The binder covers a surface of a type II toxin-antitoxin system RelE/ParE family toxin where strands and helices lie side by side. Both expose hydrophobic side chains, with charged residues around them. The binder is a 123-residue nanobody, numbered sequentially along its chain rather than by an antibody scheme. All structures and binding outcomes described here are computed, not measured.

Target sequence: MKFQLVFSEESLAQLTALDNNTAKRIMDRLDRAASNPPHFFERLAGREESKLRIGDYRVVVRALSGEKKIFVMSLGHRKNIYKKLK

Starting nanobody, the initial lead: QVQLVESGGGLAKPGGSLRLSCVATGTSMSRIQQGWYRQAPGKDRELVAEIIVGPYETYADSVKGRFTISRDDAKNAVYLQMSDLKSEDTAVYYCNILKVSKSSSIAKIYTYWGQGTRVTVSS

Modelled complex:
């Protein structure tokens, strides 16, 4: 059963700022991950959030399992993404 | 308050075309997630097409190559161009938007539906 991807305003703005090829790779990987969320996401230590790795980019998500939704919170280059979680 | 009004449904013959429209009031459709769903008699509502951001669109396998979703920000509207219609496309079609909080720390997801527009495809 496939989870629905739901994007925050921040994550939509971040996707818009990327070149089309990078954004498409991220979107394709998220779509695949939505079909098997526990398999594709690494949980961040001590947090409810999880991540998906796509090359040098990371996508921070929260699973809303009761609603069968994956909330995409933010995304960006790996060096910058985790600072926002603190 | 957010309101969605669908239009453009009707009767079509197999191989025909229809263009569905969904006009929003009370919110801007730019920079929000929107799509079209359909529900045939006795079946669950299913995703038909979705625009997430810019050119990033997804389609159900059953409609790929036949349907095209688009958005007109100036008219605050989203459209579904349906071509090569088949009897299995008969359903009530619903416009949907998801409005999500700006903050990434706590997600509030607001789901809005229109009243639906009926599409019937028959010989």
């Amino acid at each position: 059963m496939k989870f629905q991807l739901v994007f925050s305003e921040e994550s939509l703005a971040q996707l818009t700022a990327l070149d089309n090829n990078t954004a498409k790779r991220i979107m394709d990987r998220l779509d695949r991950a939505a079909s098997n969320p526990p398999h594709f996401f690494e949980r961040l230590a001590g947090r409810e959030e999880s991540k998906l790795r796509i090359g040098d980019y990371r996508v921070v998500v929260r699973a809303l399992s009761g609603e069968k939704k994956i909330f995409v919170m933010s995304l960006g280059h790996r060096k910058n993404i985790y600072k926002k979680l603190k | 308050q957010v309101q969605l009004v669908e239009s453009g449904g009707g009767l079509a013959k197999p191989g025909g075309s229809l263009r569905l429209s969904c006009v929003a009031t009370g919110t801007s459709m730019s920079r929000i997630q929107q799509g079209w769903y359909r529900q045939a008699p006795g079946k669950d509502r299913e995703l038909v097409a979705e625009i997430i951001v810019g050119p990033y669109e997804t389609y159900a396998d059953s409609v790929k190559g036949r349907f095209t979703i688009s958005r007109d920000d100036a008219k605050n509207a989203v459209y579904l161009q349906m071509s090569d219609l088949k009897s299995e496309d008969t359903a009530v079609y619903y416009c949907n938007i998801l409005k999500v909080s700006k903050s990434s720390s706590i997600a509030k997801i607001y789901t809005y539906w229109g009243q639906g527009t009926r599409v019937t495809v028959s010989s």

## Mutant 1: positions 33 and 105

In p.Gln33Ile + p.Ser105Leu, the binder exchanges a CDR1 glutamine hydrogen-bonded to the backbone of target Leu5 and Phe7, and a CDR3 serine that grazes target Arg62 and Met73. The pair is predicted to impair binding and is dropped. No reliable pose emerges. Isoleucine's side chain cannot form those hydrogen bonds, a plausible cause, although Leu105 may contribute.

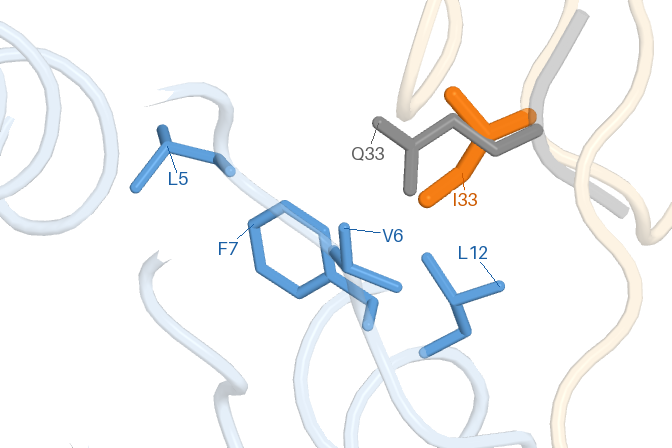
The p.Gln33Ile change near Leu5, Val6, Phe7 and Leu12, with the old side chain gray, the new one orange and target residues blue. Here and below, any dashes link polar atoms that lie close in one sampled model; a bond that most other predictions lack is treated as absent in the text.

## Mutant 2: position 53

The change p.Val53Ile enlarges a CDR2 side chain resting on target Leu12 and Leu15. By the score it is about level with the current lead, which stays. The pose is too uncertain to show what the extra carbon does.

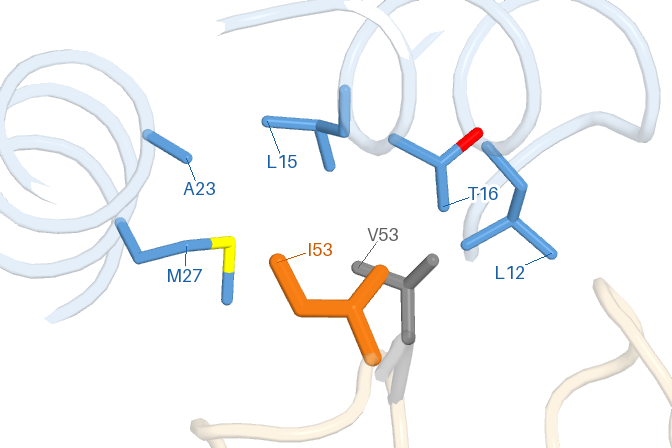
The p.Val53Ile change near target Leu12, Leu15 and Met27.

## Mutant 3: positions 32, 58 and 100

Next comes p.Ile32Val + p.Thr58Lys + p.Val100Ala. Binder Ile32 skims target Leu12, Thr58 has no stable partner, and Val100 lies against target Phe71. The modelled interface improves, making this the current lead. Lys58 forms a salt bridge with target Asp31, despite approaching the like-charged target Lys2. Val32 and Ala100 keep their predecessors' contacts, while binder Leu98 loosens from target Val6. The charge pair may help, but no change is isolated.

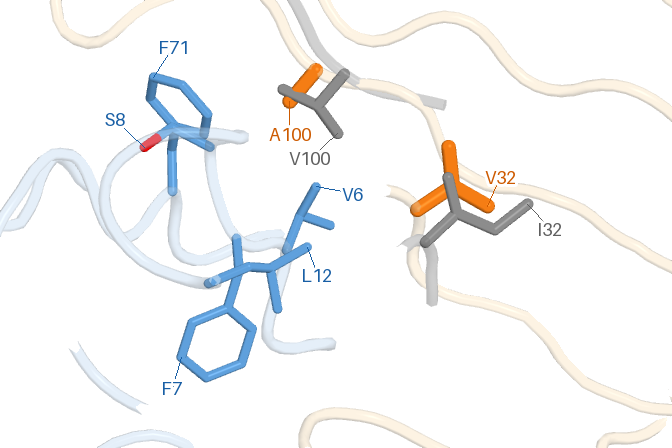
The p.Val100Ala and p.Ile32Val changes near target Phe7, Leu12 and Phe71.

## Mutant 4: positions 58, 98 and 104

The mutant p.Lys58Ile + p.Leu98Ile + p.Ser104Leu replaces that lysine and two CDR3 residues with faint contacts, Leu98 to target Gln4 and Val6, and Ser104 to target Met73. Predicted binding is essentially unchanged, and the lead stands. The new side chains only brush the target. The Asp31 bridge disappears, perhaps offset as binder Lys102 pairs with target Glu10 and Ala100 gains a backbone hydrogen bond to target Glu9.

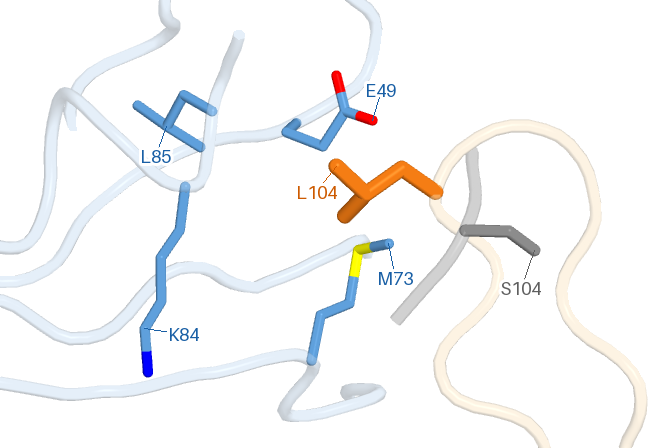
The p.Ser104Leu change near target Glu49, Met73 and Leu85.

## Mutant 5: position 103

With p.Ser103Ile, CDR3 gives up a serine hydrogen-bonded to target Glu10. The change is predicted to be harmless but is not kept. Ile103 finds no lasting partner. Binder Lys102 engages target Glu10 and Phe71, possibly compensating, while binder Tyr56 leaves target Lys24.

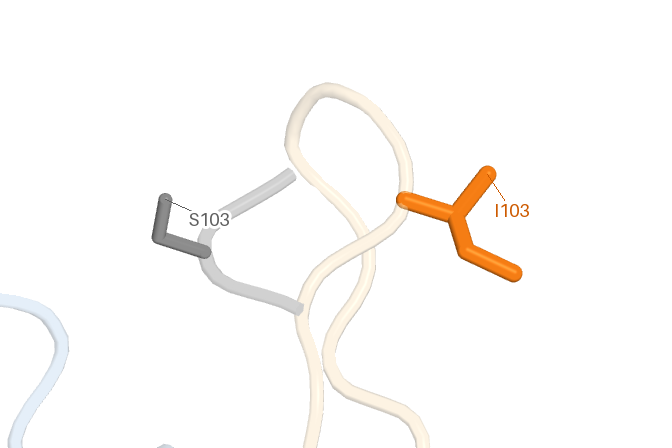
The p.Ser103Ile change, with the old binder laid onto the new pose and no target residue close enough to draw.

## Mutant 6: positions 55 and 102

In p.Pro55Val + p.Lys102Phe, the outgoing proline lightly touches target Asn20, and the lysine has no consistent contact in the current lead. This mutant is expected to be a stronger binder and takes over. Val55 settles against Asn20, and Phe102 against target Arg62, Phe71 and Met73. Binder Tyr56 shifts from target Asn20 and Ala23 to Asp31, and binder Leu98 regains target Val6. An aromatic ring suits the nonpolar Phe71 and Met73, though Val55 may share the credit.

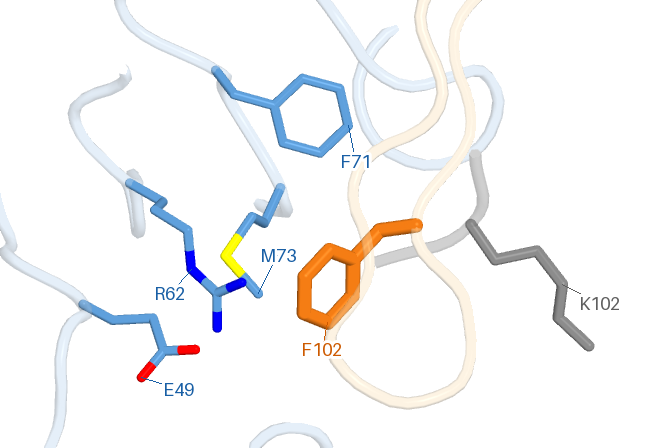
The p.Lys102Phe change near target Arg62, Phe71 and Met73.

## Mutant 7: positions 31, 98 and 107

The combination p.Arg31Tyr + p.Leu98Val + p.Ala107Met alters a salt bridge to target Glu9 and nonpolar contacts with target Val6 and Phe71, respectively. The modelled interface is about as good as before, so the lead remains. Tyr31 spreads over target Glu9, Leu12 and Ala13, Met107 adds target Leu64, and binder Lys99 takes over the Glu9 bridge. Val98 recedes, and hydrogen bonds to target Asp31 and Arg62 vanish. Gains and losses may cancel.

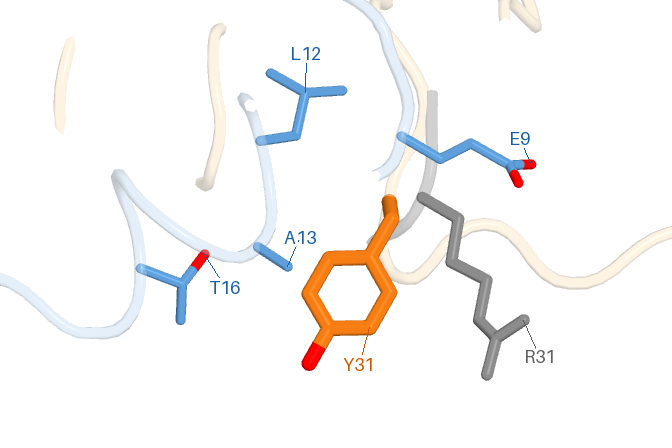
The p.Arg31Tyr change near target Glu9, Leu12 and Ala13.

## Mutant 8: position 107

The change p.Ala107Pro concerns the CDR3 alanine lying on target Phe71. It is predicted to be helpful and joins the current lead. Pro107 touches both Leu64 and Phe71 of the target. Binder Ser105 gains a hydrogen bond to target Glu49, and Phe102 trades target Arg62 for Ser8. Since methionine also reached Leu64 without a net gain, proline's stiffening of the loop may matter more than its reach.

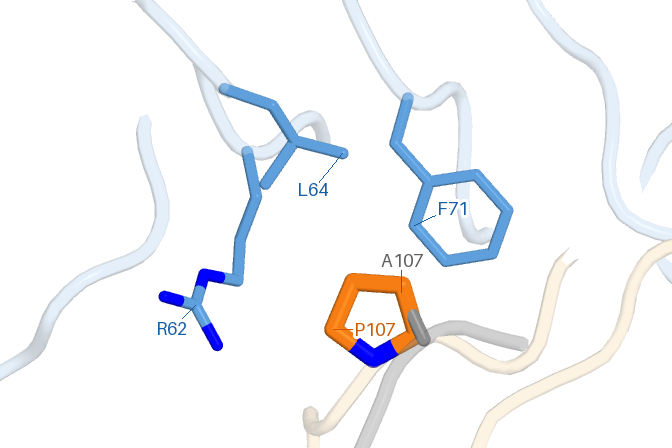
The p.Ala107Pro change near target Arg62, Leu64 and Phe71.

## Mutant 9: position 99

In p.Lys99Val, the binder replaces a lysine with no persistent target contact. The modelled interface deteriorates sharply, and the change is discarded. Val99 has no partner either, and binder Ser105 loses its bond to target Glu49. These contacts do not explain so large an effect. Loop shape or attraction to the acidic target Glu9 might be involved.

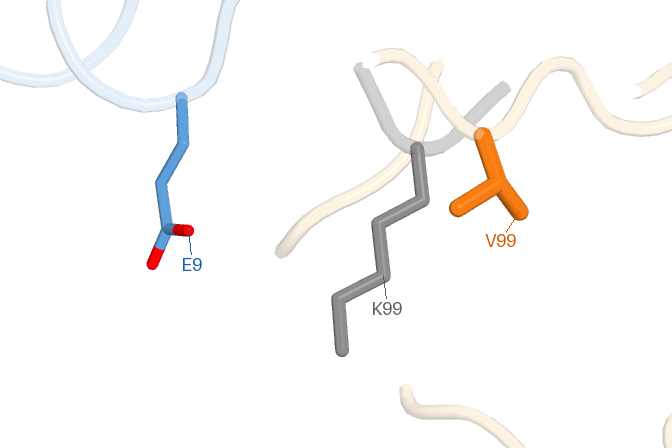
The p.Lys99Val change near target Glu9.

## Mutant 10: positions 33, 56 and 100

The mutant p.Gln33Val + p.Tyr56Phe + p.Ala100Val spans all three CDRs. Gln33 bonds to the backbone of target Leu5 and Phe7, while Tyr56 contacts target Met27 and hydrogen-bonds to Asp31. Ala100 touches target Phe71 and pairs backbone to backbone with Glu9. The mutant is expected to be a much weaker binder and is set aside. No dependable pose is found. Removing the glutamine amide and tyrosine hydroxyl may cost anchoring bonds, but the effects cannot be separated.

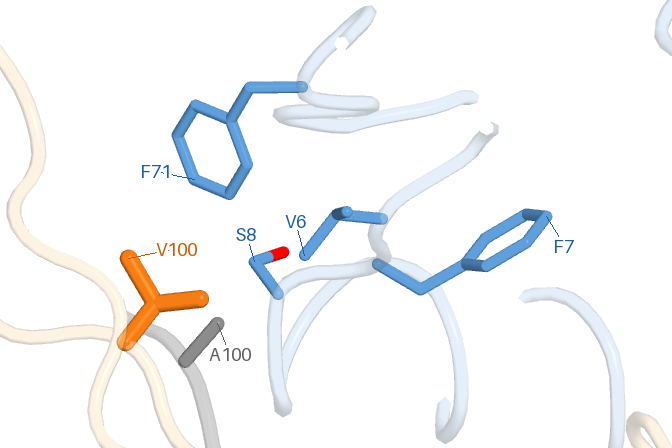
The p.Ala100Val change near target Val6, Phe7, Ser8 and Phe71.

## Mutant 11: position 31

With p.Arg31Asn, a short neutral residue replaces the arginine paired with target Glu9. The result is inferior by the score and is not retained. Asn31 merely grazes target Leu12, while binder Ser105 and Pro107 lose target Glu49 and Leu64, respectively. Unlike the Tyr31 mutant, this one gains neither packing nor a substitute salt bridge, which may explain the difference.

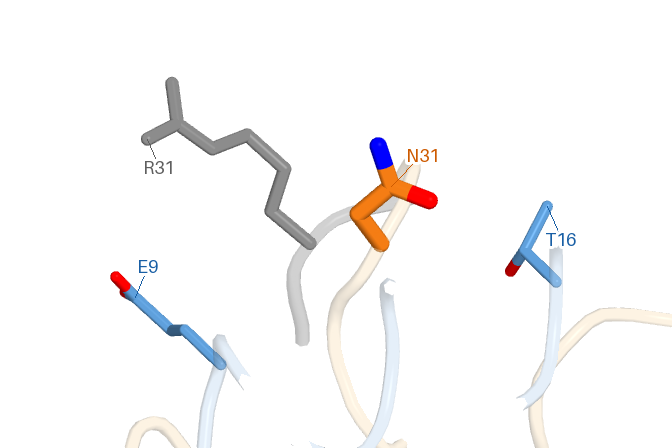
The p.Arg31Asn change near target Glu9 and Thr16.

## Mutant 12: positions 53 and 98

The pair p.Val53Ile + p.Leu98Ile revisits binder residues that sit on target Leu12 and Leu15, and on target Val6, respectively. It is predicted to improve binding and becomes the current lead. Ile53 keeps both leucines, Ile98 only skims target Gln4 and Val6, and binder Lys58 lies closer against target Asp31. Fuller packing on the helix is plausible, but both changes appeared earlier in neutral mutants, so the benefit may depend on context.

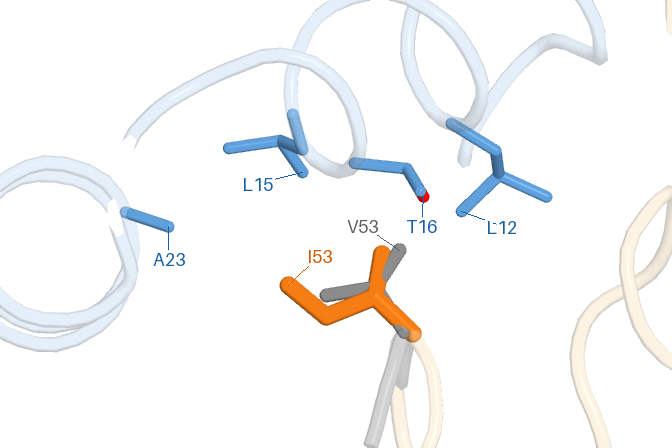
The p.Val53Ile change near target Leu12, Leu15, Thr16 and Ala23.

## Mutant 13: position 101

The change p.Ser101Arg puts a charge where CDR3 lightly touches target Ser8 and Phe71. It is predicted to be neutral, leaving the lead in place. Arg101 forms a salt bridge with target Glu9 as binder Arg31 loses its own, so one partner apparently just replaces another.

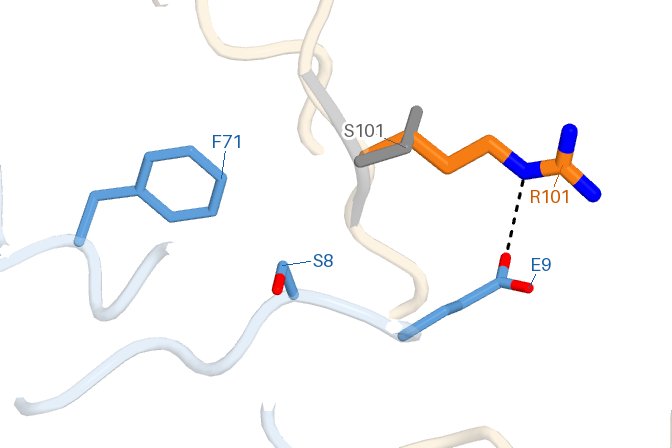
The p.Ser101Arg change near target Ser8, Glu9 and Phe71.

## Mutant 14: position 102

In p.Phe102Ile, an aliphatic side chain replaces the ring touching target Ser8, Phe71 and Met73. This is predicted to be harmful, and phenylalanine stays. Ile102 retains Phe71 and Met73 but misses Ser8, and binder Ser105 loses target Glu49. The broader ring probably covers this patch better.

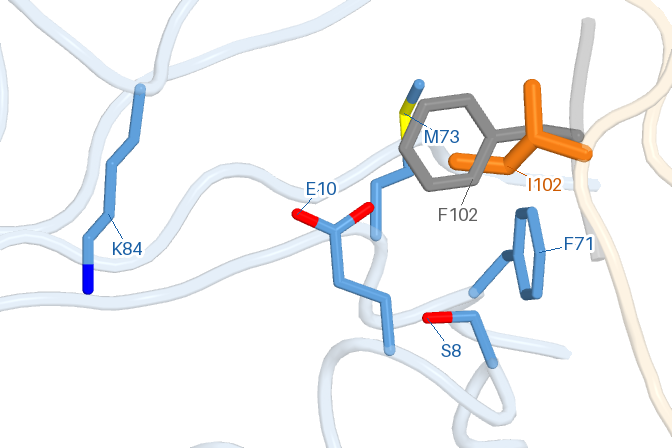
The p.Phe102Ile change near target Ser8, Phe71 and Met73.

## Mutant 15: positions 100 and 107

The mutant p.Ala100Tyr + p.Pro107Phe enlarges two binder residues flanking target Phe71. Ala100 also bonds to the target Glu9 backbone, and Pro107 touches target Arg62 and Leu64. The mutant is far inferior by the score and is abandoned. Both rings reach Phe71, and binder Ile109 gains target Leu64 and Lys69. However, binder Phe102 loses target Ser8 and Met73, and Lys58 loosens from target Asp31. Crowding around Phe71 is a likely cause, though neither change is tested alone.

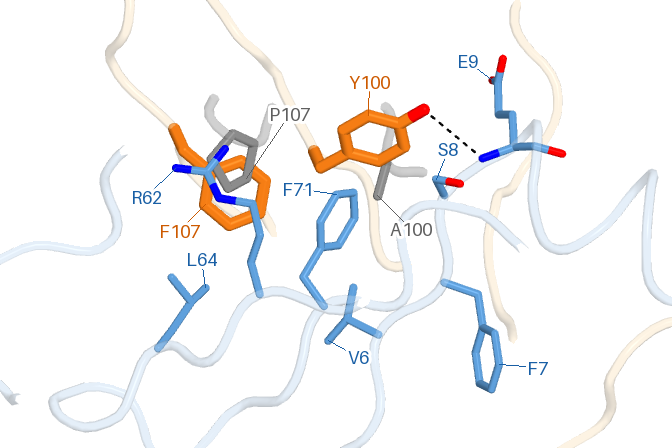
The p.Ala100Tyr and p.Pro107Phe changes near target Glu9, Arg62, Leu64 and Phe71.

## Mutant 16: positions 53 and 102

In p.Ile53Thr + p.Phe102Ile, the binder alters its contacts with target Leu12 and Leu15, and with target Ser8, Phe71 and Met73. The modelled interface deteriorates, and the lead is kept. The polar Thr53 holds only Leu15, while Ile102 again misses Ser8. Because p.Phe102Ile is unfavorable by itself, threonine's share is uncertain.

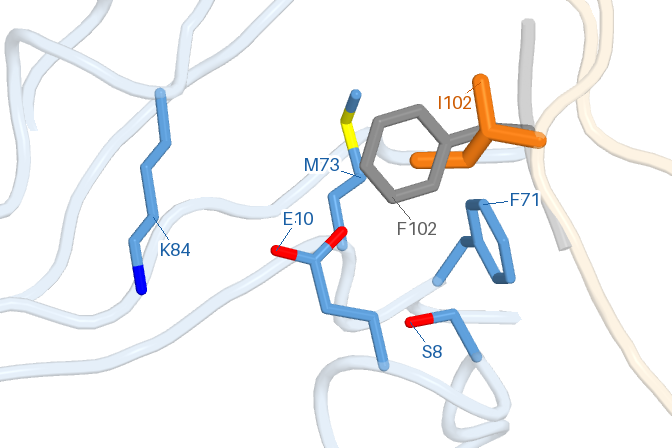
The p.Phe102Ile change near target Ser8, Glu10, Phe71 and Met73.

## What the target favors

The best design is mutant 12, carrying p.Ile32Val + p.Val53Ile + p.Pro55Val + p.Thr58Lys + p.Leu98Ile + p.Val100Ala + p.Lys102Phe + p.Ala107Pro. It is expected to be a much stronger binder than the starting nanobody, although its modelled interface is only moderately confident.

Final sequence: QVQLVESGGGLAKPGGSLRLSCVATGTSMSRVQQGWYRQAPGKDRELVAEIIIGVYEKYADSVKGRFTISRDDAKNAVYLQMSDLKSEDTAVYYCNIIKASFSSSIPKIYTYWGQGTRVTVSS

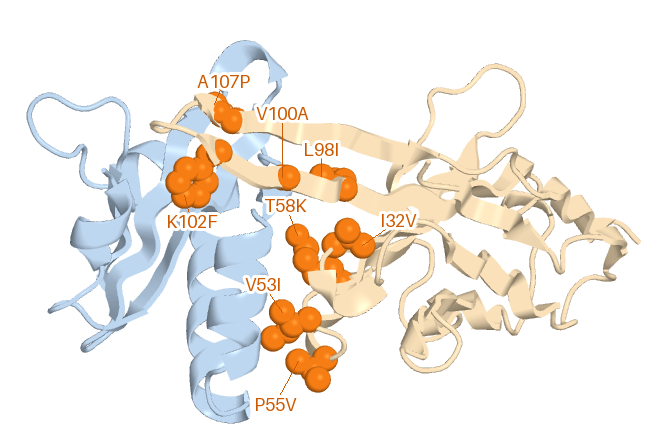
The whole final complex, with the target pale blue, the binder pale orange and side chains that differ from the start shown as orange spheres.

Around target Phe71, the predictions favor an aromatic ring at binder position 102, proline at 107 and a small residue at 100. Elsewhere they favor hydrophobic cover, with binder Ile53 on target Leu12 and Leu15, Ile52 and Tyr56 on target Met27, and Ile109 on target Val6.

The favored polar contacts join binder Gln33 to the target's strand backbone, Tyr37 to target Gln4, Tyr56 to target Asp28, and Ser105 to target Glu49. Target Glu9 appears to want a positive partner, here binder Arg31, with no gain from offering another. Binder Lys58 suits target Asp31 but may be replaceable.

The predictions argue against valine in place of binder Lys99, asparagine at 31 and isoleucine at 102. On the weaker evidence of combined changes, they also discourage nonpolar replacements for Gln33 and bulky rings at both 100 and 107.